How does an antibody grip a stretch of β-sheet and loop that mixes exposed backbone, hydrophobic side chains and charged groups? Polar atoms that lose their water need new partners, while nonpolar patches need a matching shape. This site lies on 5-hydroxyisourate hydrolase from Neoptera, and the binder is an antibody Fv. All structures and binding outcomes here are computed, not measured.

Target: MNDIDVVKFNNRLSVIENHLNASTQFRQNIPITMASAKPPITTHVLDTSRGTPVTGLQVSLYKLIDGRWTYINEGVTNSDGRFGNFLERSDFTPGRYKLHYDVDRFFEARKQDTLYPFIEIVFDCRAPNDHYHVPLLLSPFGYTTYRGT

Starting antibody: VH: DVQLQESGPSLVKPSQTLSLTCSVTGDSIIRGPWSWIRKFPGNRLEYMGYVKYNGSTNYNPSLKSRISITRDTSKNQYYLDLNSVTTEDTATYYCANLGLGYWGQGTLVTVSA VL: DIVLTQSPATLSVTPGNSVSLSCRASQSVDMQLHWYQQKSHESPRLLIKYASRRESGIPSRFSGSGSGTDFTLSINSVETEDFGMYFCQQSEKKPYTFGGGTKLEIK

Modelled complex:
């Protein structure tokens, strides 16, 4: 994917991105699970129109570096609708990240219309030892995201 | 249009260091991971390692003590150094960005006395 | 390391006929399996990402299927331009690994 291949998605359907910024500001808590087990960034995609996990959906992770979205890694959601092998803990640093979901190809394979060519979720990671789980509740004409666990 | 081009010697003596350059045009090497891959005689492919978006590296453990991948963002180039080569390192070497689907043309390096 | 075993090693086919190429992983790679074509004197060309996602510009006669450990690349109505080497590659676990390849040749 080259510079700005990914059209910025200005849809503000989720309040959760704003809460992610606020919730990470003053970390004095010891997030035990972050230090020992979890990858720093994970996602989970559920098809709310069918009540099923979204399998085979391509998801890409980017970090904003010097004003540019820098590609980090990608994969596809598994049979449970999950993917989290974007970034190892040792490579994680605080900053602004973006997840890109290639929704159009997913619905095209099912021969379903959708409003979304893709969905992008931008969020801040402020705590270097924290875990950022970003679920996507997806239907053809709506989505919701929030910070999960 | 993104293009990758390998350059370097085609012949290296055993015990020396194999050094290759990948020159990238049409995109910045700051973006995303940049890899080295080699193809041995007999068509076996080996993923050697890459330099990450943050400048750090990940190497195939089989090469970890001998391999170094570095970059020069001002020249838009990244490099492979493989130390202490033997004839078993004879291969065609490719630079690549697998996430974006870009591959260089490949350069054959022969290791012989 | 995850070993990818491709079979058959060589597959002879008359143009117009259809073929299937197999890739088996030594442990699950879920859907993180990709297919490349490499013709003589050319660099590898990505055909299929994530088991079944055909890349832009790849003819519809190419298709991929499978998940977990067993994967198939299918070519319907092989054309003369399709002859060459085919490799699978996994990106589930580092180090990433390639299969040994299948040579597709004219019968």
């Amino acid at each position: 994917m080259n510079d700005i291949d990914v059209v910025k998605f200005n849809n503000r359907l989720s309040v959760i991105e704003n809460h992610l910024n606020a919730s990470t500001q003053f970390r004095q808590n010891i997030p035990i699970t972050m230090a020992s087990a979890k990858p720093p960034i994970t996602t989970h995609v559920l098809d709310t129109s069918r009540g099923t996990p979204v399998t085979g959906l391509q998801v890409s992770l980017y970090k904003l570096i010097d004003g540019r979205w820098t590609y980090i890694n990608e994969g596809v959601t598994n049979s449970d609708g999950r993917f989290g092998n974007f970034l190892e803990r040792s490579d994680f640093t605080p900053g602004r990240y973006k997840l890109h979901y290639d929704v159009d190809r997913f619905f095209e394979a099912r021969k379903q219309d959708t409003l979304y060519p893709f969905i992008e979720i931008v969020f801040d990671c402020r705590a270097p030892n924290d875990h950022y789980h970003v679920p996507l509740l997806l239907s053809p004409f709506g989505y919701t995201t929030y910070r999960g666990t | 249009d993104v293009q990758l081009q390998e350059s370097g010697p085609s012949l290296v003596k055993p015990s020396q260091t194999l050094s290759l350059t990948c020159s990238v045009t049409g995109d910045s090497i700051i973006r995303g991971p940049w890899s080295w891959i080699r193809k041995f005689p007999g068509n076996r492919l080996e993923y050697m390692g890459y330099v990450k978006y943050n400048g750090s590296t990940n190497y195939n453990p089989s090469l970890k003590s001998r391999i170094s991948i570095t970059r020069d963002t001002s020249k838009n180039q990244y490099y492979l150094d493989l130390n202490s080569v033997t004839t078993e390192d004879t291969a065609t070497y490719y630079c690549a960005n697998l996430g974006l689907g870009y591959w260089g043309q490949g350069t054959l390096v022969t290791v012989s006395a | 390391d995850i070993v990818l075993t491709q079979s058959p090693a060589t597959l002879s086919v008359t143009p117009g006929n259809s073929v299937s190429l197999s890739c088996r992983a030594s442990q699950s790679v879920d859907m993180q399996l990709h297919w490349y074509q490499q013709k003589s004197h050319e660099s590898p060309r990505l055909l299929i990402k994530y088991a079944s996602r055909r890349e832009s510009g790849i003819p519809s006669r190419f298709s991929g299927s499978g998940s977990g450990t067993d994967f198939t690349l299918s070519i319907n109505s092989v054309e003369t331009e399709d002859f060459g080497m085919y490799f699978c590659q996994q990106s589930e676990k580092k180090p990433y690994t390639f299969g040994g390849g299948t040579k597709l040749e004219i019968k």

Numbering runs sequentially along each chain, without an antibody numbering scheme. Each variant is made from and compared with the template, the best design so far.

## Variant 1

Q: What does heavy-chain R31Q do in CDR-H1?

A: It is predicted to strengthen binding and joins the template. Arg31 hydrogen-bonds to the backbone of target Trp69, whereas Gln31 bonds to the backbone of target Tyr71 and rests against that residue. Heavy-chain Pro33 loses its Tyr71 contact. The shorter amide may fit this strand better.

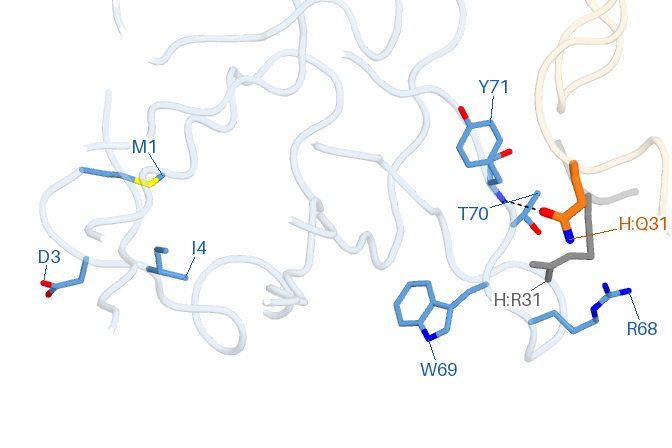
Heavy-chain R31Q near target Trp69, Thr70 and Tyr71, with the old side chain gray, the new orange and target residues blue. These views use one predicted model apiece and draw its polar contacts as dashes; the description keeps to bonds found in a majority of the models.

## Variant 2

Q: How does heavy-chain Y53S + N54D + light-chain D30L + Y50A fare?

A: It ranks far lower, and no reliable binding pose emerges. In the template, heavy-chain Tyr53 covers target Ile65, Thr70, Ile72 and Leu87, and heavy-chain Asn54 hydrogen-bonds to target Asp91. Light-chain Asp30 touches target Asn78, while light-chain Tyr50 lies across target Gln58 and Glu74 to Val76. Losing both rings and putting an acid beside Asp91 could each hurt, but their effects cannot be separated.

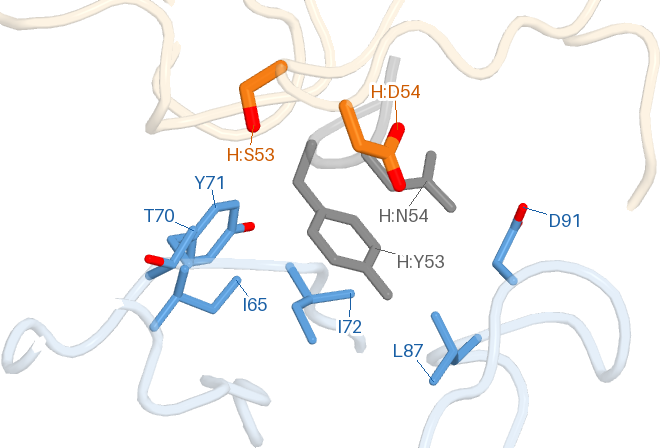
Heavy-chain Y53S + N54D, laid onto the template's pose near target Ile72, Leu87 and Asp91.

## Variant 3

Q: What follows from light-chain K93S in CDR-L3?

A: It is predicted to be tolerated, with no clear gain, so Lys93 stays. Neither side chain makes lasting contact with the target, which probably explains the indifference.

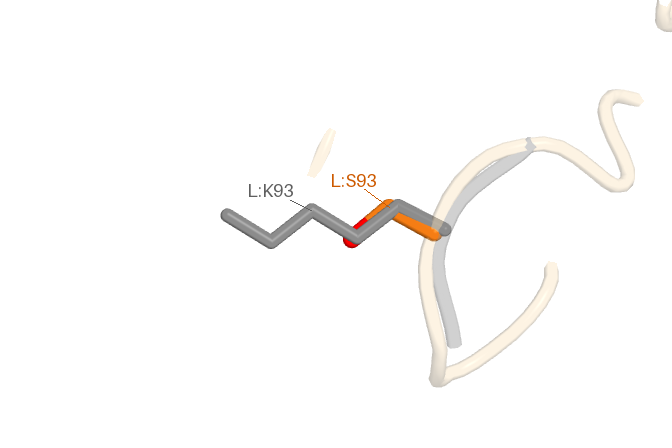
Light-chain K93S, with no target residue close enough to draw.

## Variant 4

Q: What happens with light-chain Y50R in CDR-L2?

A: Predicted affinity decreases sharply, and the complex cannot be modelled with confidence. Tyr50 lies against target Gln58, Glu74, Gly75 and Val76 and hydrogen-bonds to Glu74. Arginine could in principle pair with that acid, but apparently cannot replace a rigid ring over the surface that glycine leaves open.

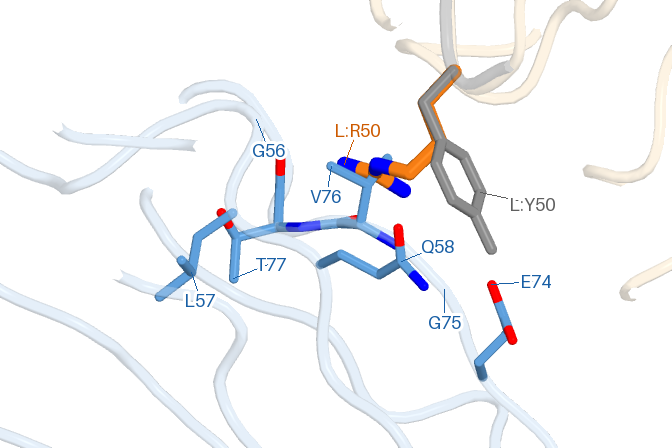
Light-chain Y50R, laid onto the template's pose near target Gln58, Glu74, Gly75 and Val76.

## Variant 5

Q: And light-chain Y50I?

A: This is a large predicted loss, again without a dependable pose. Isoleucine is hydrophobic but has neither a flat face nor a hydroxyl for target Glu74. Taken with arginine, this suggests that the site wants tyrosine's combination of shape and hydrogen bonding.

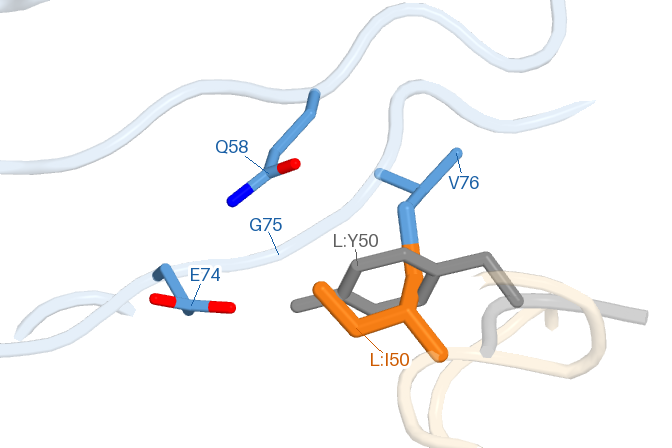
Light-chain Y50I beside target Gln58, Glu74, Gly75 and Val76.

## Variant 6

Q: What is the effect of heavy-chain N54F in CDR-H2?

A: It is predicted to be severely damaging, and the antibody's placement becomes uncertain. Phenylalanine cannot make Asn54's hydrogen bond to target Asp91, and its bulk may crowd the carboxylate.

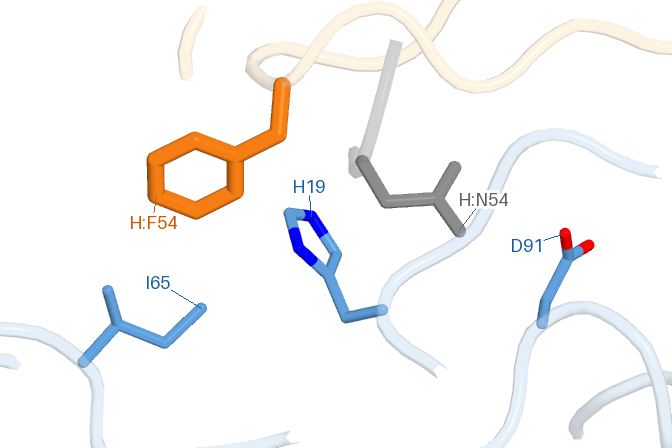
Heavy-chain N54F near target His19, Ile65 and Asp91.

## Variant 7

Q: Where does heavy-chain G32Y + light-chain D30S + Y50V + R54N rank?

A: It ranks much lower, with no trustworthy pose. In the template, heavy-chain Gly32 shares a backbone hydrogen bond with target Tyr71, light-chain Asp30 meets target Asn78, and light-chain Arg54 has a backbone hydrogen bond with target Arg105. Removing light-chain Tyr50 might suffice to explain the result, but no substitution is isolated.

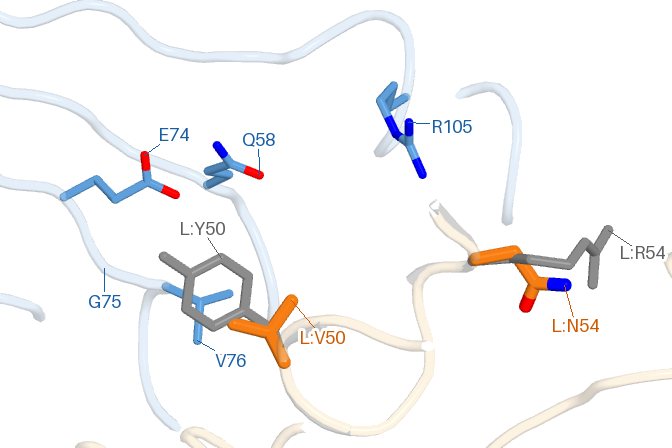
Light-chain Y50V + R54N, laid onto the template's pose near target Glu74, Val76 and Arg105.

## Variant 8

Q: What does light-chain R53V do in CDR-L2?

A: It is predicted to weaken binding, so the template stands. Arg53 hydrogen-bonds to target Gln58, forms a salt bridge with target Asp102 and leans on target Arg105 despite their like charges. Valine, probably too short, keeps none of these contacts. Light-chain Met31 also leaves target Gly56.

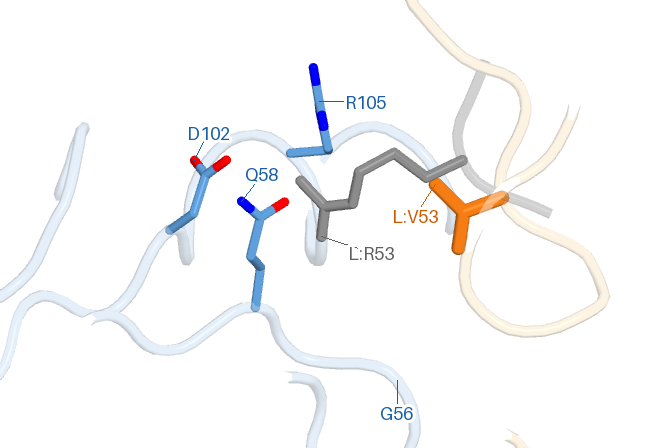
Light-chain R53V near target Gln58, Asp102 and Arg105.

## Variant 9

Q: How does heavy-chain I30T in CDR-H1 compare?

A: It ranks higher and is carried forward. Ile30 grazes target Thr70, Thr30 brushes both Thr70 and Tyr71, and the pose shifts. Such faint contacts do not explain the gain.

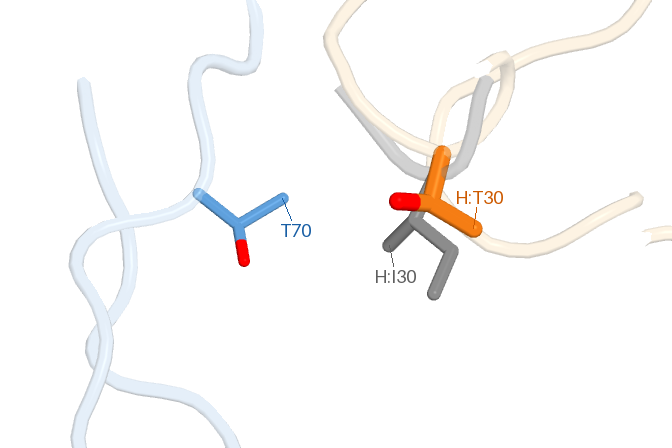
Heavy-chain I30T beside target Thr70.

## Variant 10

Q: What comes of heavy-chain G99N in CDR-H3?

A: Predicted affinity increases, and Asn99 enters the template. Gly99 only skims target Met1. With the pose shifting again, Asn99 hydrogen-bonds to target Tyr71 and Asn73 and sits against Glu74. An amide both donates and accepts hydrogen bonds, which likely suits this polar stretch.

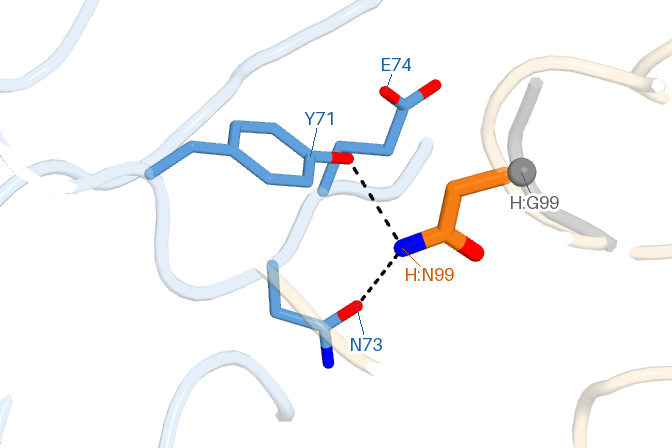
Heavy-chain G99N beside target Tyr71, Asn73 and Glu74.

## Variant 11

Q: What about heavy-chain K52N in CDR-H2?

A: It ranks about level, and Lys52 is retained. Salt bridges to target Glu88 and Asp91 give way to glancing contacts with Ile72 and Asp91. Heavy-chain Tyr53 loses target Leu87, heavy-chain Asn54 loses Asp91, and light-chain Arg53 loses target Asp102. Light-chain Glu92 gains a backbone hydrogen bond with target Asn85. The contacts do not readily explain the tie, although exposed salt bridges often contribute little.

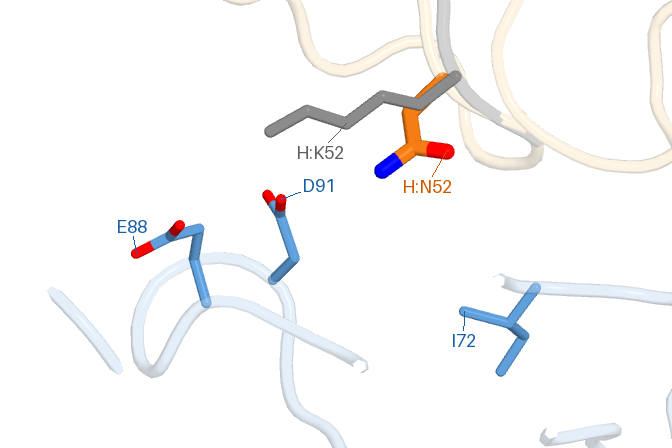
Heavy-chain K52N near target Ile72, Glu88 and Asp91.

## Variant 12

Q: How does heavy-chain Y53F + light-chain D30E + Q32M + R53M fare?

A: The set is predicted to be advantageous and becomes the template. Heavy-chain Phe53 keeps tyrosine's contacts with target Ile65, Thr70, Ile72 and Leu87. Light-chain Glu30 still touches target Asn78 and adds hydrogen bonds to Ser79. Light-chain Met32 trades a hydrogen bond to the backbone of target Val76 for packing against Gly75, Val76 and Phe83.

Light-chain Met53 stays against target Gln58 and Arg105, giving up arginine's hydrogen bond and salt bridge along with its charge repulsion. Light-chain Met31 regains target Gly56. More nonpolar packing may help, but no single substitution can be credited.

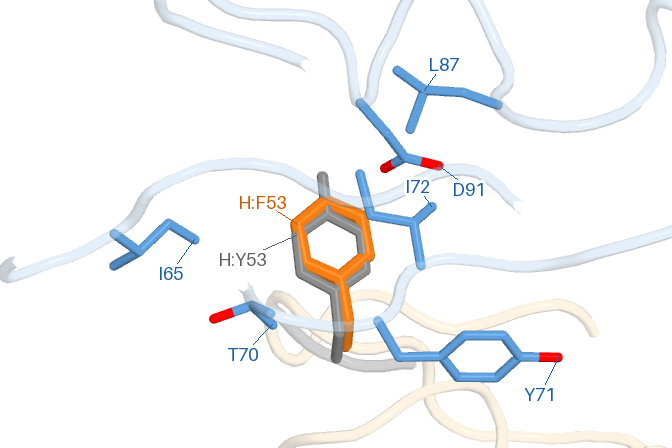
Heavy-chain Y53F among target Ile65, Thr70, Ile72 and Leu87.

## Variant 13

Q: What is the effect of heavy-chain F53L in CDR-H2?

A: The predicted loss is large, and no convincing pose remains. Phe53 spans target Ile65, Thr70, Ile72 and Leu87. Leucine is similarly nonpolar but may lack the breadth to cover this patch.

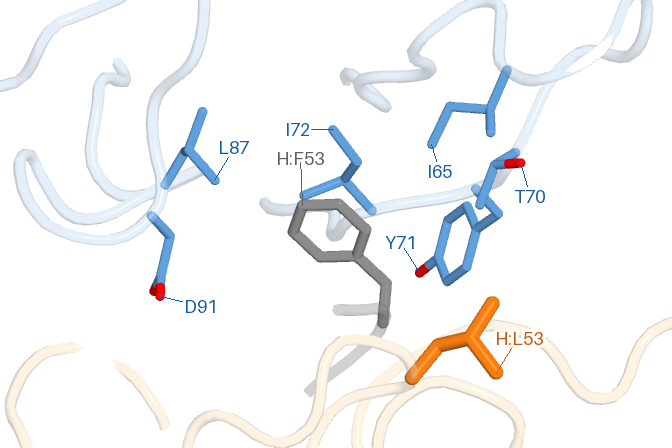
Heavy-chain F53L, laid onto the template's pose near target Ile65, Thr70, Ile72 and Leu87.

## Variant 14

Q: What happens with light-chain M53I?

A: It ranks lower, so methionine stays. Ile53 keeps target Arg105 but loses Gln58, and light-chain Lys49 loses its salt bridge to target Glu74. Arginine and methionine reach Gln58 while valine and isoleucine do not, suggesting a need for length without β-branching.

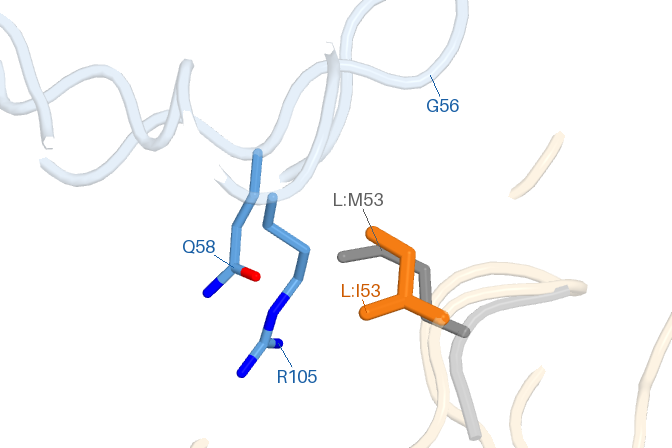
Light-chain M53I near target Gln58 and Arg105.

## Variant 15

Q: What does heavy-chain L100K do in CDR-H3?

A: It brings a predicted gain and is kept. Leu100 has no persistent target contact, whereas Lys100 lies against target Tyr71, probably thanks to its longer reach. Target Glu74 is nearby, but no salt bridge with Lys100 appears.

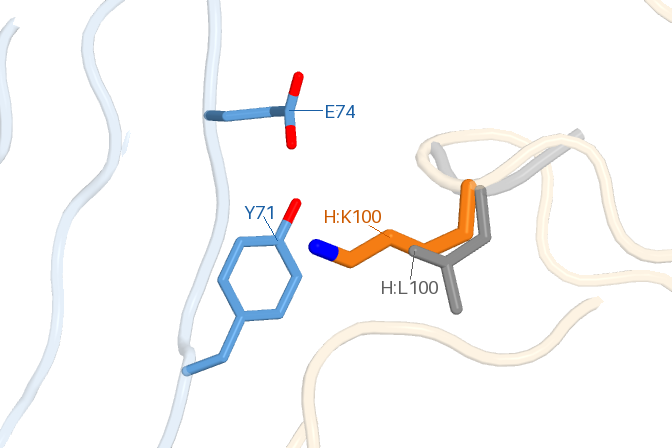
Heavy-chain L100K near target Tyr71 and Glu74.

## Variant 16

Q: How does heavy-chain F53W compare?

A: It is predicted to be tolerated, without displacing the template. Trp53 preserves Phe53's current contacts with target Thr70, Ile72 and Leu87 and adds Asp91. The patch seems to accept a larger ring without rewarding it.

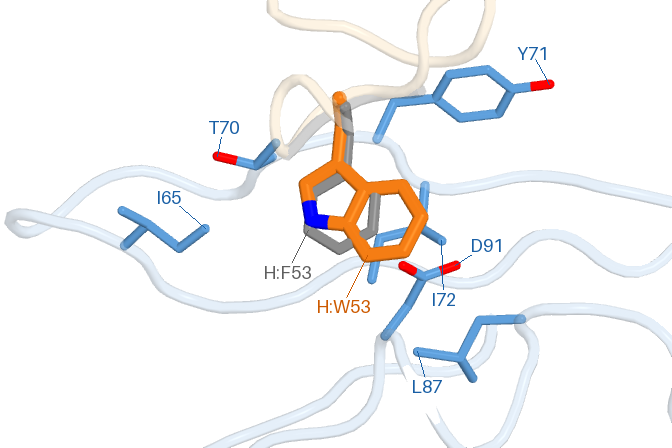
Heavy-chain F53W near target Thr70, Ile72, Leu87 and Asp91.

## Variant 17

Q: And heavy-chain F53I?

A: Predicted affinity decreases, and Phe53 remains. Isoleucine retains target Ile72 but loses Thr70 and Leu87, consistent with a preference for aromatic rings. The contacts do not explain why it suffers less than leucine.

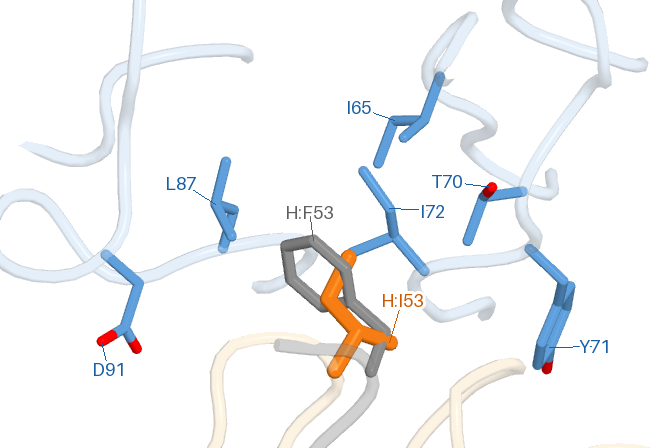
Heavy-chain F53I near target Thr70, Ile72 and Leu87.

## What this target wants

The best design is variant 15, which ranks far higher than the start and has a confidently predicted interface. It carries heavy-chain I30T + R31Q + Y53F + G99N + L100K and light-chain D30E + Q32M + R53M.

Final antibody: VH: DVQLQESGPSLVKPSQTLSLTCSVTGDSITQGPWSWIRKFPGNRLEYMGYVKFNGSTNYNPSLKSRISITRDTSKNQYYLDLNSVTTEDTATYYCANLNKGYWGQGTLVTVSA VL: DIVLTQSPATLSVTPGNSVSLSCRASQSVEMMLHWYQQKSHESPRLLIKYASMRESGIPSRFSGSGSGTDFTLSINSVETEDFGMYFCQQSEKKPYTFGGGTKLEIK

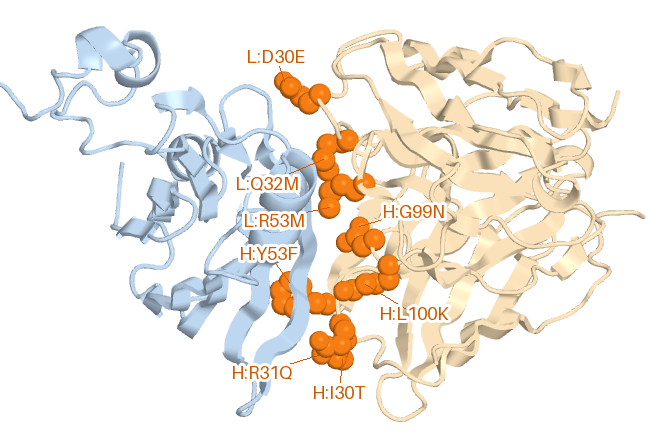
The whole final complex, with the target pale blue, the antibody pale orange and side chains that differ from the start as orange spheres.

The predictions favor two aromatic anchors: light-chain Tyr50 over target Gln58 and Glu74 to Val76, and a ring at heavy-chain position 53 over target Thr70, Ile72 and Leu87. Around target Tyr71 they favor heavy-chain Gln31 and Asn99 for hydrogen bonding and Lys100 for packing, with Gly32 retaining its backbone bond. Heavy-chain Thr30 is preferred for unclear reasons.

They also favor a hydrogen-bond donor such as heavy-chain Asn54 beside target Asp91, and a long, unbranched side chain at light-chain position 53. Light-chain Glu30 and Met32 are supported only as part of a group, while heavy-chain Lys52 and light-chain Lys93 appear replaceable.

The predictions argue against nonaromatic replacements for either anchor, a bulky hydrophobe at heavy-chain position 54, and β-branched residues at light-chain position 53.